User: What surface does this antibody Fv cover on its target, a stress protein from Bacillaceae?

Target sequence: MFIVGALCLSIASLTACRSNNTKTPTESKQEKKETKVTVDSIMIEFKNVGLQVENQTNLPQKKFGNLRKEGKRIVVPTLGEDKGGRLFEITKKEDLEKVNKYYDKLGNSAPMFFSHTHAKGNFLLQMNGDMKDEEFAKYKDVMDKFIK

Starting Fv: VH: DVQLQESGPSLVKPSQTLSLTCSVTGDSITRGHWSWIRKFPGNRLEYMGFVKSDGSTYYNPSLKSRISITRDTSKNQYYLDLNSVTTEDTATYYCANTKDGYWGQGTLVTVSA VL: DIVLTQSPATLSVTPGNSVSLSCRASQSVLDLFHWYQQKSHESPRLLIKYADELHSGIPSRFSGSGSGTDFTLSINSVETEDFGMYFCQQLFSIPVTFGGGTKLEIK

Folding the sequences together gives this model.
Amino acid sequence: MFIVGALCLSIASLTACRSNNTKTPTESKQEKKETKVTVDSIMIEFKNVGLQVENQTNLPQKKFGNLRKEGKRIVVPTLGEDKGGRLFEITKKEDLEKVNKYYDKLGNSAPMFFSHTHAKGNFLLQMNGDMKDEEFAKYKDVMDKFIK
Amino acid sequence: DVQLQESGPSLVKPSQTLSLTCSVTGDSITRGHWSWIRKFPGNRLEYMGFVKSDGSTYYNPSLKSRISITRDTSKNQYYLDLNSVTTEDTATYYCANTKDGYWGQGTLVTVSA
Amino acid sequence: DIVLTQSPATLSVTPGNSVSLSCRASQSVLDLFHWYQQKSHESPRLLIKYADELHSGIPSRFSGSGSGTDFTLSINSVETEDFGMYFCQQLFSIPVTFGGGTKLEIK
């Protein structure tokens, strides 16, 4: 459905706003939010629910720069000094699968480099494997609710 | 600043157990992989094994019947026990976090009758 | 086990000149590869992590390059404090393995 309706909040109200501020008497207008999901907006949502996403920096080219549209490294201080993860935006499904499989194969071949991963839509989160499953689940929940 | 420091005897007799302690400051051993490595005369390095965040261990197959790595998280220390040593176990022993590149200063252990 | 072969075993250099040290892996280790310096009676010092990332506090005259099987440590304009042993380490496969080392000495 492409009528996101530049328009109003998740509360689907059909308003054909072609008019010049003619007020309608029936609604407090809930705005339709047309928020494009981006790496940055996901990071904001993580932070809004109290999850750590510190010291966000751009990923270098060697971190799948030829496959991704964007990517950021984050720090999660409770994992230790300079420990955290990466959030990728990858628009081609097959490329997202390549990066996801890379981390899976890496963890199987080099257990010291096990990572938690979660894919939703065009986004892949990779997190340091020392993060406990229940803590990583919180990041997954945010992604599952916020993306799409 | 993460620092690792080995301690233990410098001389062990053949057939005995070599026991070393690594004291870690600046990071918690409840996260990551904490390793023992030894350097033989002639500069050959051998990775011995690790203990990781959940207390599980990995041992180099060349040593697995003789090696034990344990930890005490309340002291932030981890330990090496190497059983049934011979003179060929003479080496400088390091504790290390090889993924992050932190090494202790090393302790020379000589196995001699 | 993945074998790391360092060359040369000894490298003699006049301070101020530049050098390159080689490490070759018996199979691909991706970029899961570190370079260390170790002077006599000192701890190993991490120089380059993940093939080409300069470790915090290491002088910019040190650099790393390579991926897969062939790795190079470069020292631009060697200083007297740089003499000592250099060794490489792979982290791709367990057991972790190390090169035999290159001794950098004054010519």
């Amino acid at each position: 459905m492409f009528i996101v309706g530049a328009l109003c909040l998740s509360i689907a109200s059909l308003t054909a706003c072609r008019s010049n501020n003619t007020k309608t008497p029936t609604e407090s207008k809930q705005e339709k939010k047309e928020t494009k999901v981006t790496v940055d907006s996901i990071m904001i949502e993580f932070k809004n629910v109290g999850l750590q996403v510190e010291n966000q920096t751009n990923l270098p080219q060697k971190k799948f720069g030829n496959l991704r549209k964007e990517g950021k490294r984050i720090v999660v201080p409770t994992l230790g000094e300079d420990k955290g993860g990466r959030l990728f935006e990858i628009t081609k499904k097959e490329d997202l699968e390549k990066v996801n499989k890379y981390y899976d194969k890496l963890g199987n071949s080099a257990p010291m480099f096990f990572s938690h991963t979660h894919a939703k839509g065009n986004f892949l989160l990779q997190m340091n494997g020392d993060m406990k499953d229940e803590e990583f689940a919180k990041y997954k929940d945010v992604m599952d609710k916020f993306i799409k | 600043d993460v620092q690792l420091q080995e301690s233990g005897p410098s001389l062990v007799k053949p057939s005995q157990t070599l026991s070393l302690t690594c004291s870690v400051t600046g990071d918690s051993i409840t996260r990551g992989h904490w390793s023992w490595i030894r350097k033989f005369p002639g500069n050959r390095l051998e990775y011995m094994g690790f203990v990781k965040s959940d207390g599980s261990t990995y041992y180099n197959p060349s040593l697995k019947s003789r090696i034990s790595i344990t930890r005490d998280t309340s002291k932030n220390q981890y330990y090496l026990d190497l059983n049934s040593v011979t003179t060929e176990d003479t080496a400088t022993y390091y504790c290390a976090n090889t993924k992050d590149g932190y090494w202790g200063q090393g302790t020379l252990v000589t196995v001699s009758a | 086990d993945i074998v790391l072969t360092q060359s040369p075993a000894t490298l003699s250099v006049t301070p101020g000149n530049s050098v390159s040290l080689s490490c070759r892996a018996s199979q691909s280790v991706l970029d899961l590869f570190h370079w260390y310096q170790q002077k006599s009676h000192e701890s190993p010092r991490l120089l380059i992590k993940y093939a080409d990332e300069l470790h915090s506090g290491i002088p910019s005259r040190f650099s790393g390059s390579g991926s897969g099987t062939d790795f190079t440590l470069s020292i631009n304009s060697v200083e007297t404090e740089d003499f000592g042993m250099y060794f490489c380490q792979q982290l791709f496969s367990i057991p972790v393995t190390f090169g035999g080392g290159t001794k950098l000495e004054i010519k």

Expert: It covers mostly loops: a hydrophobic patch at target Pro111, Met112 and Phe113, the stretch from Leu79 to Lys83, and the charged Lys62 and Asp130. Numbering runs sequentially along each chain, with no antibody scheme. All structures and outcomes here come from prediction, not from laboratory measurement.

User: Taking the starting design as the reference, what does light-chain p.Leu91Ile do?

Expert: Predicted binding is reduced. This CDR-L3 leucine rests against target Phe113, and the variant has no reliably modelled pose. Isoleucine is similarly hydrophobic but branches nearer the backbone, so shape may matter here.

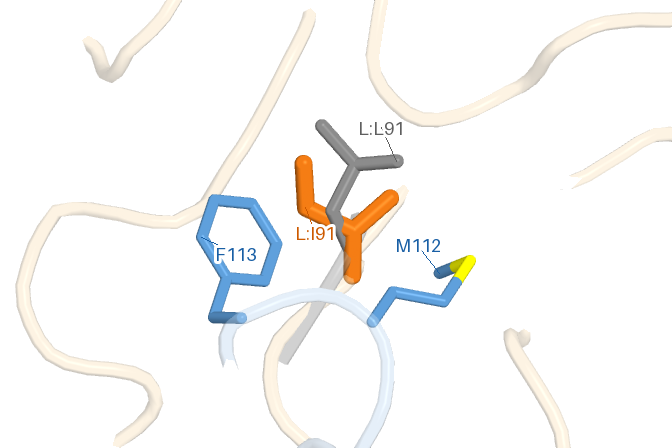
Light-chain p.Leu91Ile, with the old side chain in gray, the new in orange, and target Met112 and Phe113 in blue. Each close-up shows one of several predicted models, with close polar atoms joined by dashes; a bond that most other predictions lack is treated as absent in the text.

User: What about heavy-chain p.Lys99Glu?

Expert: Computed binding goes down sharply. The CDR-H3 lysine donates a hydrogen bond to the backbone of target Met112 and lies against Phe113. The variant cannot be placed with confidence, but a shorter, negative glutamate presumably cannot supply that bond.

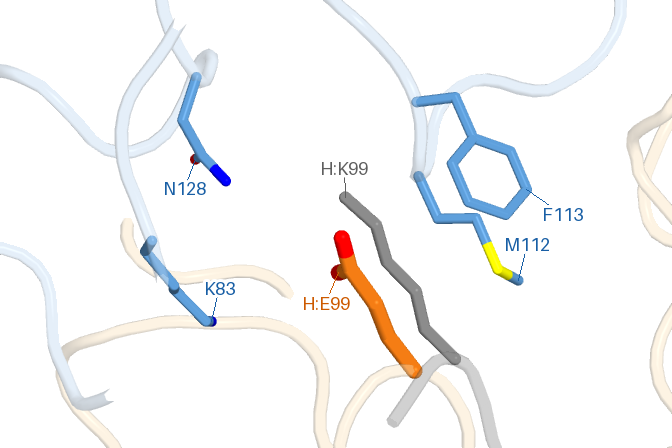
Heavy-chain p.Lys99Glu with target Lys83, Met112, Phe113 and Asn128.

User: And light-chain p.Leu91Phe together with p.Ser93Asp?

Expert: The pair scores far below the reference. In CDR-L3, Leu91 meets target Phe113, while light-chain Ser93 has no stable contact. No dependable pose emerges, and the cause could be the bulky ring, the added charge or both.

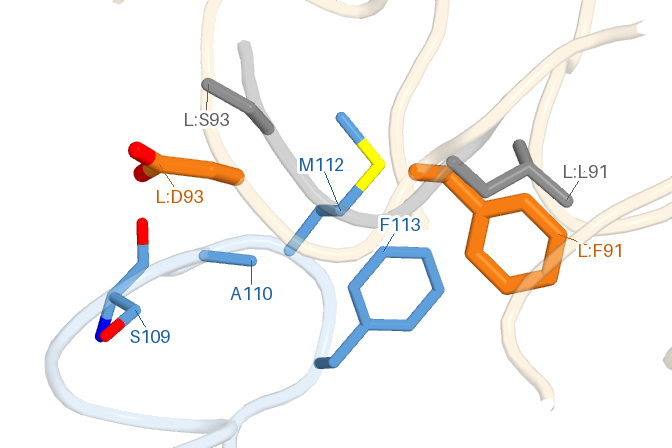
Light-chain p.Leu91Phe and p.Ser93Asp with target Ser109, Ala110, Met112 and Phe113.

User: How does heavy-chain p.Asp100Thr fare?

Expert: It underperforms by a wide margin in silico. The CDR-H3 aspartate forms a salt bridge with target Lys83. The variant's pose is uncertain, but a small, neutral threonine probably gives up that attraction without offering a replacement.

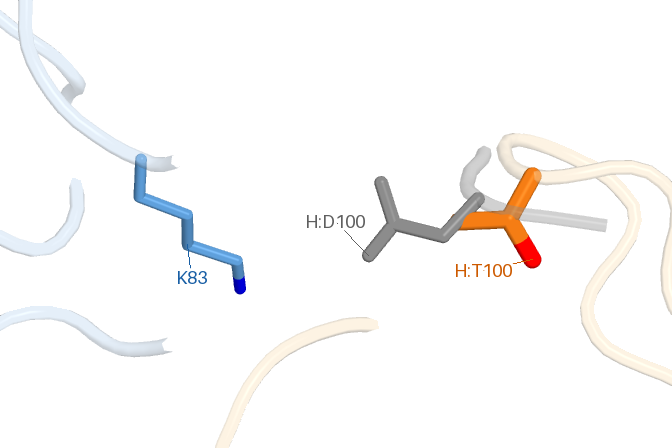
Heavy-chain p.Asp100Thr with target Lys83.

User: What happens with heavy-chain p.Arg31Ile?

Expert: Predicted binding is essentially unchanged, so arginine stays. In CDR-H1, it leans on target Leu79 and hydrogen-bonds to that residue's backbone. Isoleucine loses the bond but sits against both Leu79 and Asp130, which may compensate.

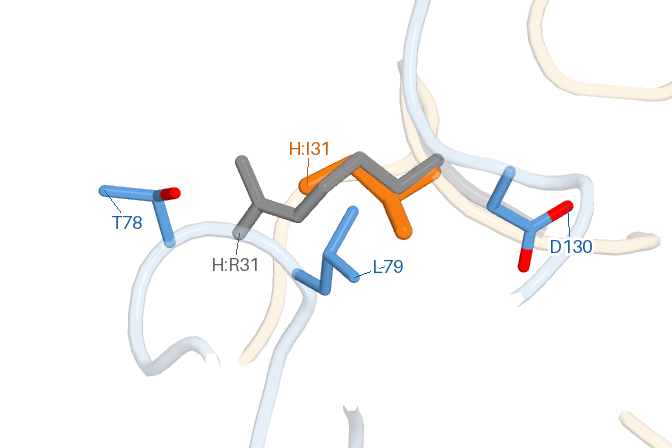
Heavy-chain p.Arg31Ile with target Thr78, Leu79 and Asp130, the old binder overlaid on the new pose.

User: And light-chain p.Ile94Arg?

Expert: Predicted binding is greatly reduced. This CDR-L3 isoleucine nestles against target Pro111 and Met112. There is no trustworthy pose for arginine, though a long, charged side chain seems a poor match for these nonpolar neighbours.

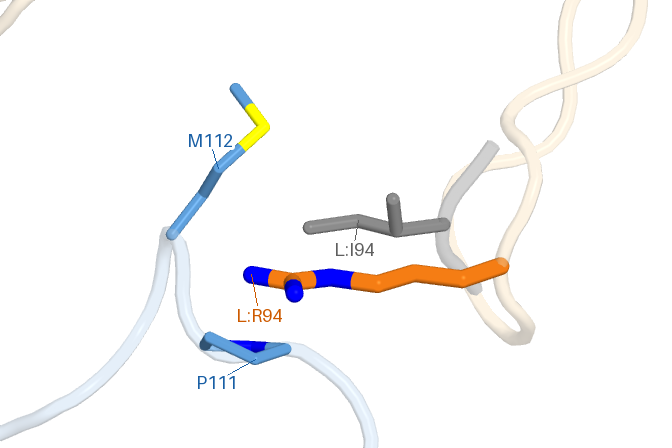
Light-chain p.Ile94Arg with target Pro111 and Met112, the variant overlaid on the earlier design's pose.

User: What does heavy-chain p.Arg31Ala do?

Expert: It scores below the reference. Alanine loses the hydrogen bond to target Leu79 and only grazes Leu79 and Asp130. Since isoleucine is tolerated without that bond, the position probably needs enough side chain to reach the surface.

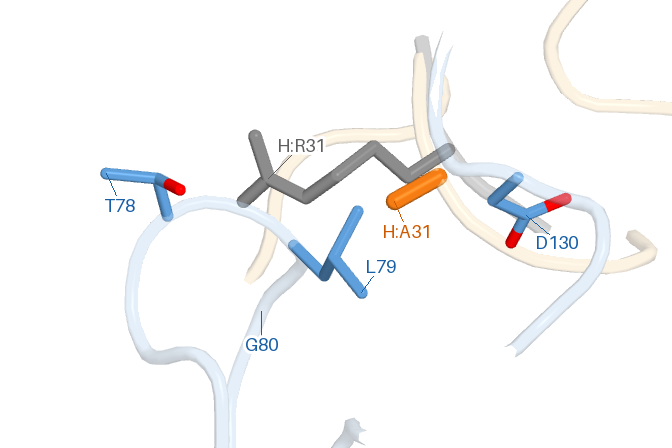
Heavy-chain p.Arg31Ala with target Thr78, Leu79, Gly80 and Asp130.

User: How about light-chain p.Tyr50Gln?

Expert: Computed binding goes down. The CDR-L2 tyrosine contacts target Phe113, and its backbone hydrogen-bonds to target Lys62. Glutamine still reaches Phe113, but the bond disappears, and a polar amide may be a poorer partner for that hydrophobic ring.

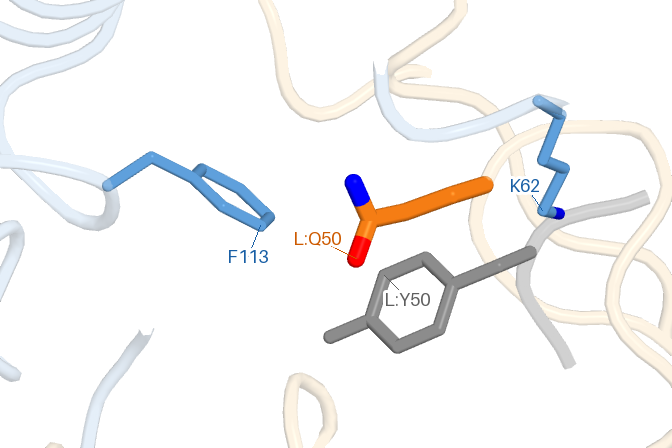
Light-chain p.Tyr50Gln with target Lys62 and Phe113.

User: And heavy-chain p.Asp27Tyr?

Expert: Predicted binding is improved, and this variant becomes the reference. The CDR-H1 aspartate only brushes target Gly80. Tyrosine lies against Leu79 and Gly80, and hydrogen-bonds to Lys83, Asp130 and the Leu79 backbone. A ring tipped with a hydroxyl plausibly suits this mix of nonpolar and charged groups.

The pose also shifts. Heavy-chain Thr30 gains a hydrogen bond to target Lys132. Heavy-chain Arg31 leaves target Leu79 and bonds to the Asp130 backbone, coming near the like charge of Lys132. The benefit may therefore extend beyond the tyrosine's own contacts.

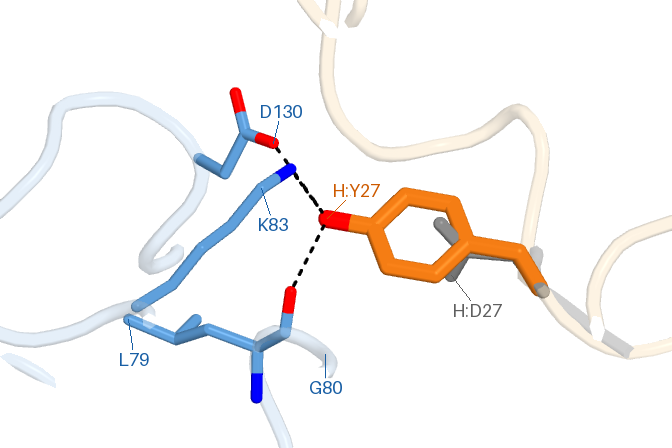
Heavy-chain p.Asp27Tyr with target Leu79, Gly80, Lys83 and Asp130, the old binder overlaid on the new pose.

User: What about light-chain p.Tyr50Leu together with p.Ser56Arg?

Expert: The pair outperforms the reference in silico, and both CDR-L2 substitutions carry forward. Leucine keeps the tyrosine's contact with target Phe113. Where serine hardly reaches target Glu81, arginine forms salt bridges with Glu81 and Asp82. That charge pairing is a plausible explanation, but neither substitution is assessed alone.

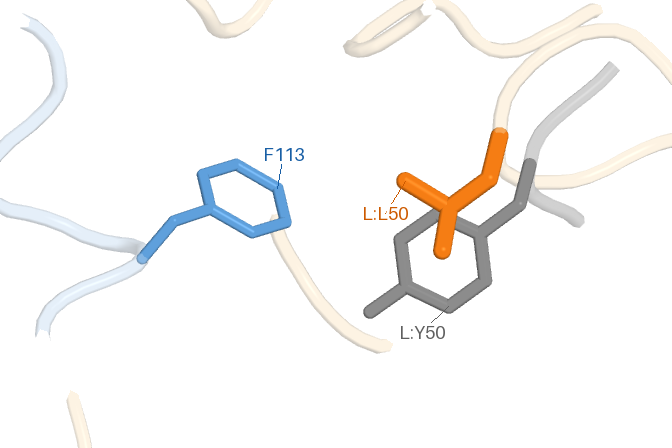
Light-chain p.Tyr50Leu with target Phe113.

User: How does heavy-chain p.Lys99Trp with light-chain p.Leu32Phe fare?

Expert: Computed binding goes down steeply. In the reference, heavy-chain Lys99 bonds to the target Met112 backbone and touches Phe113, while light-chain Leu32, in CDR-L1, meets target Leu106 and Phe113. Larger rings might crowd this shared site, but the variant has no reliable pose and the effects cannot be separated.

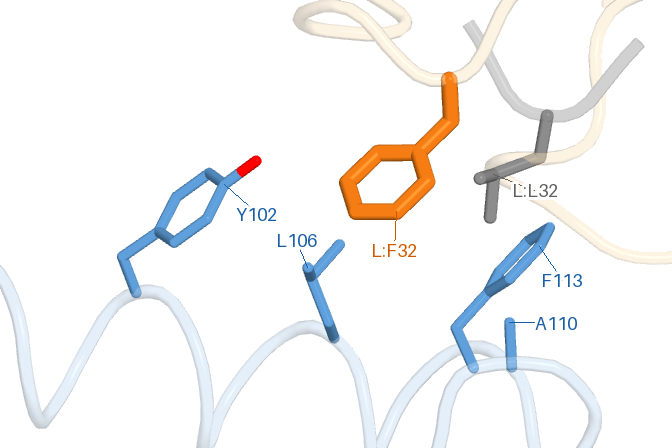
Light-chain p.Leu32Phe with target Tyr102, Leu106, Ala110 and Phe113.

User: And light-chain p.Asp31Glu?

Expert: It scores about level with the reference and is not kept. This CDR-L1 aspartate pairs with target Lys62 in the starting design, but has no lasting contact in the current reference. The longer glutamate finds none either.

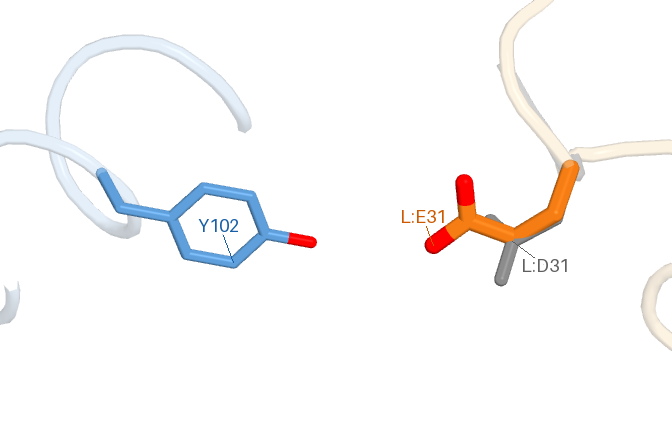
Light-chain p.Asp31Glu with target Tyr102.

User: What happens with heavy-chain p.His33Phe?

Expert: Computed binding goes up, making this the new reference. Both rings sit against target Met112 from CDR-H1, so the contacts alone do not explain the gain. The less polar phenylalanine may better suit methionine's hydrophobic side chain.

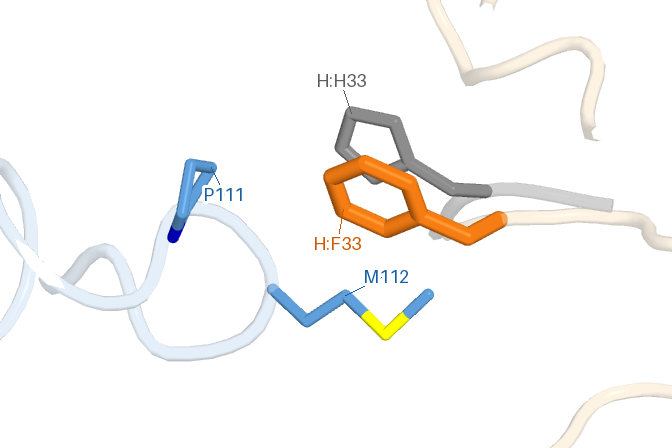
Heavy-chain p.His33Phe with target Pro111 and Met112.

User: What does light-chain p.Leu32Pro do?

Expert: It underperforms the reference in silico. Proline retains leucine's contact with target Phe113 and adds Leu106. Heavy-chain Tyr47 also reaches target Met112, and heavy-chain Lys99 gains a hydrogen bond to target Asn128 and a salt bridge with Asp130. These additions do not account for the decline; proline may constrain CDR-L1 unfavorably.

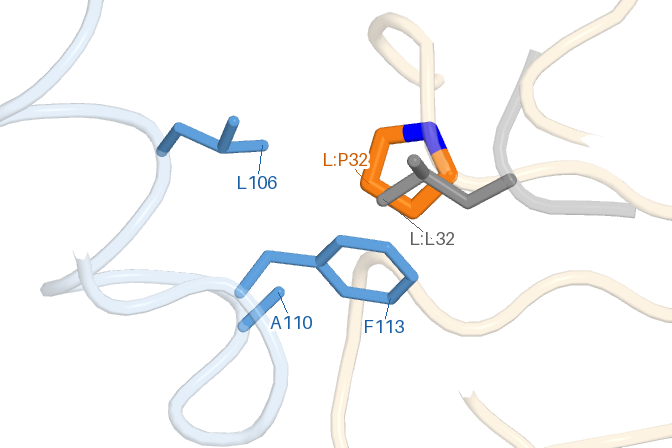
Light-chain p.Leu32Pro with target Leu106, Ala110 and Phe113.

User: How about heavy-chain p.Tyr102Arg?

Expert: Predicted binding is about the same, and the reference stands. Neither side chain at this CDR-H3 position engages the target consistently, which fits the lack of effect.

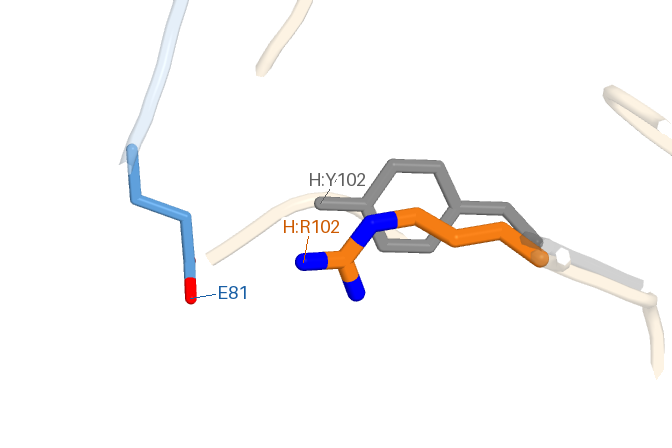
Heavy-chain p.Tyr102Arg with target Glu81.

User: And heavy-chain p.Asp100Tyr with light-chain p.Ile94Leu?

Expert: Computed binding is essentially unchanged, so neither is kept. Tyrosine gives up the salt bridge with target Lys83 but removes a like charge beside Asp130. It rests against both and hydrogen-bonds to Asn128 and Asp130. At light-chain position 94, contact with target Pro111 gives way to a faint touch on Met112.

Elsewhere, heavy-chain Lys99 and Tyr102 gain hydrogen bonds to target Asn128 and Lys83 respectively, and light-chain Leu32 reaches target Leu106. Heavy-chain Tyr27 loses its bond to target Lys83, and light-chain Val96 leaves target Met112. Gains and losses may cancel.

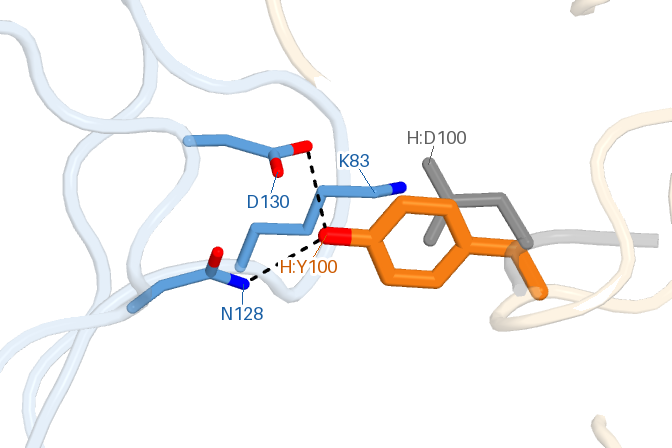
Heavy-chain p.Asp100Tyr with target Lys83, Asn128 and Asp130.

User: Which design comes out best overall?

Expert: The one carrying heavy-chain p.Asp27Tyr and p.His33Phe with light-chain p.Tyr50Leu and p.Ser56Arg. Its predicted binding is far above that of the starting design, and its interface is modelled with confidence.

Final Fv: VH: DVQLQESGPSLVKPSQTLSLTCSVTGYSITRGFWSWIRKFPGNRLEYMGFVKSDGSTYYNPSLKSRISITRDTSKNQYYLDLNSVTTEDTATYYCANTKDGYWGQGTLVTVSA VL: DIVLTQSPATLSVTPGNSVSLSCRASQSVLDLFHWYQQKSHESPRLLIKLADELHRGIPSRFSGSGSGTDFTLSINSVETEDFGMYFCQQLFSIPVTFGGGTKLEIK

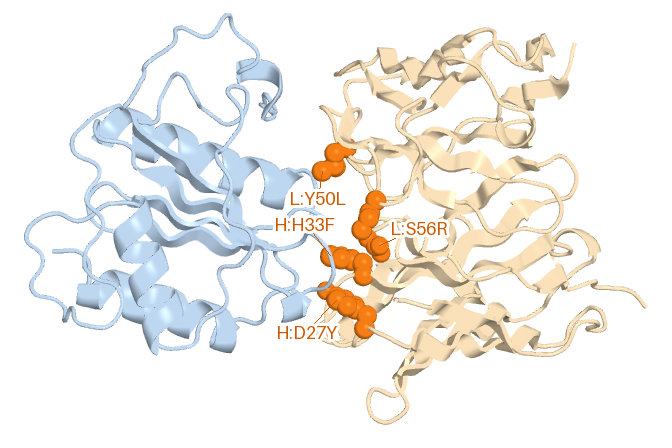
The whole final complex, with the target in pale blue, the binder in pale orange and side chains that differ from the start as orange spheres.

User: What does this target want from a binder?

Expert: The predictions favor well-fitted nonpolar side chains around the hydrophobic loop. Light-chain Leu32, Leu50 and Leu91 meet target Phe113. Heavy-chain Phe33 and Phe50 join light-chain Val96 at target Met112, and light-chain Ile94 covers target Pro111.

Around that core, they favor matched polar partners: heavy-chain Lys99 for the target Met112 backbone, heavy-chain Asp100 for target Lys83, and heavy-chain Tyr27 spanning target Leu79, Lys83 and Asp130. Light-chain Arg56 complements target Glu81, though its benefit is seen only alongside light-chain Leu50.

On the heavy chain, the predictions argue against alanine at 31, charge reversal at 99, and dropping the salt bridge at 100 without replacement contacts. On the light chain, they disfavor proline at 32, glutamine at 50, isoleucine at 91 and arginine at 94. Both variants that put larger rings beside target Phe113 also score far lower, although each combines substitutions, so leucine remains the best-supported choice for the light-chain positions facing it.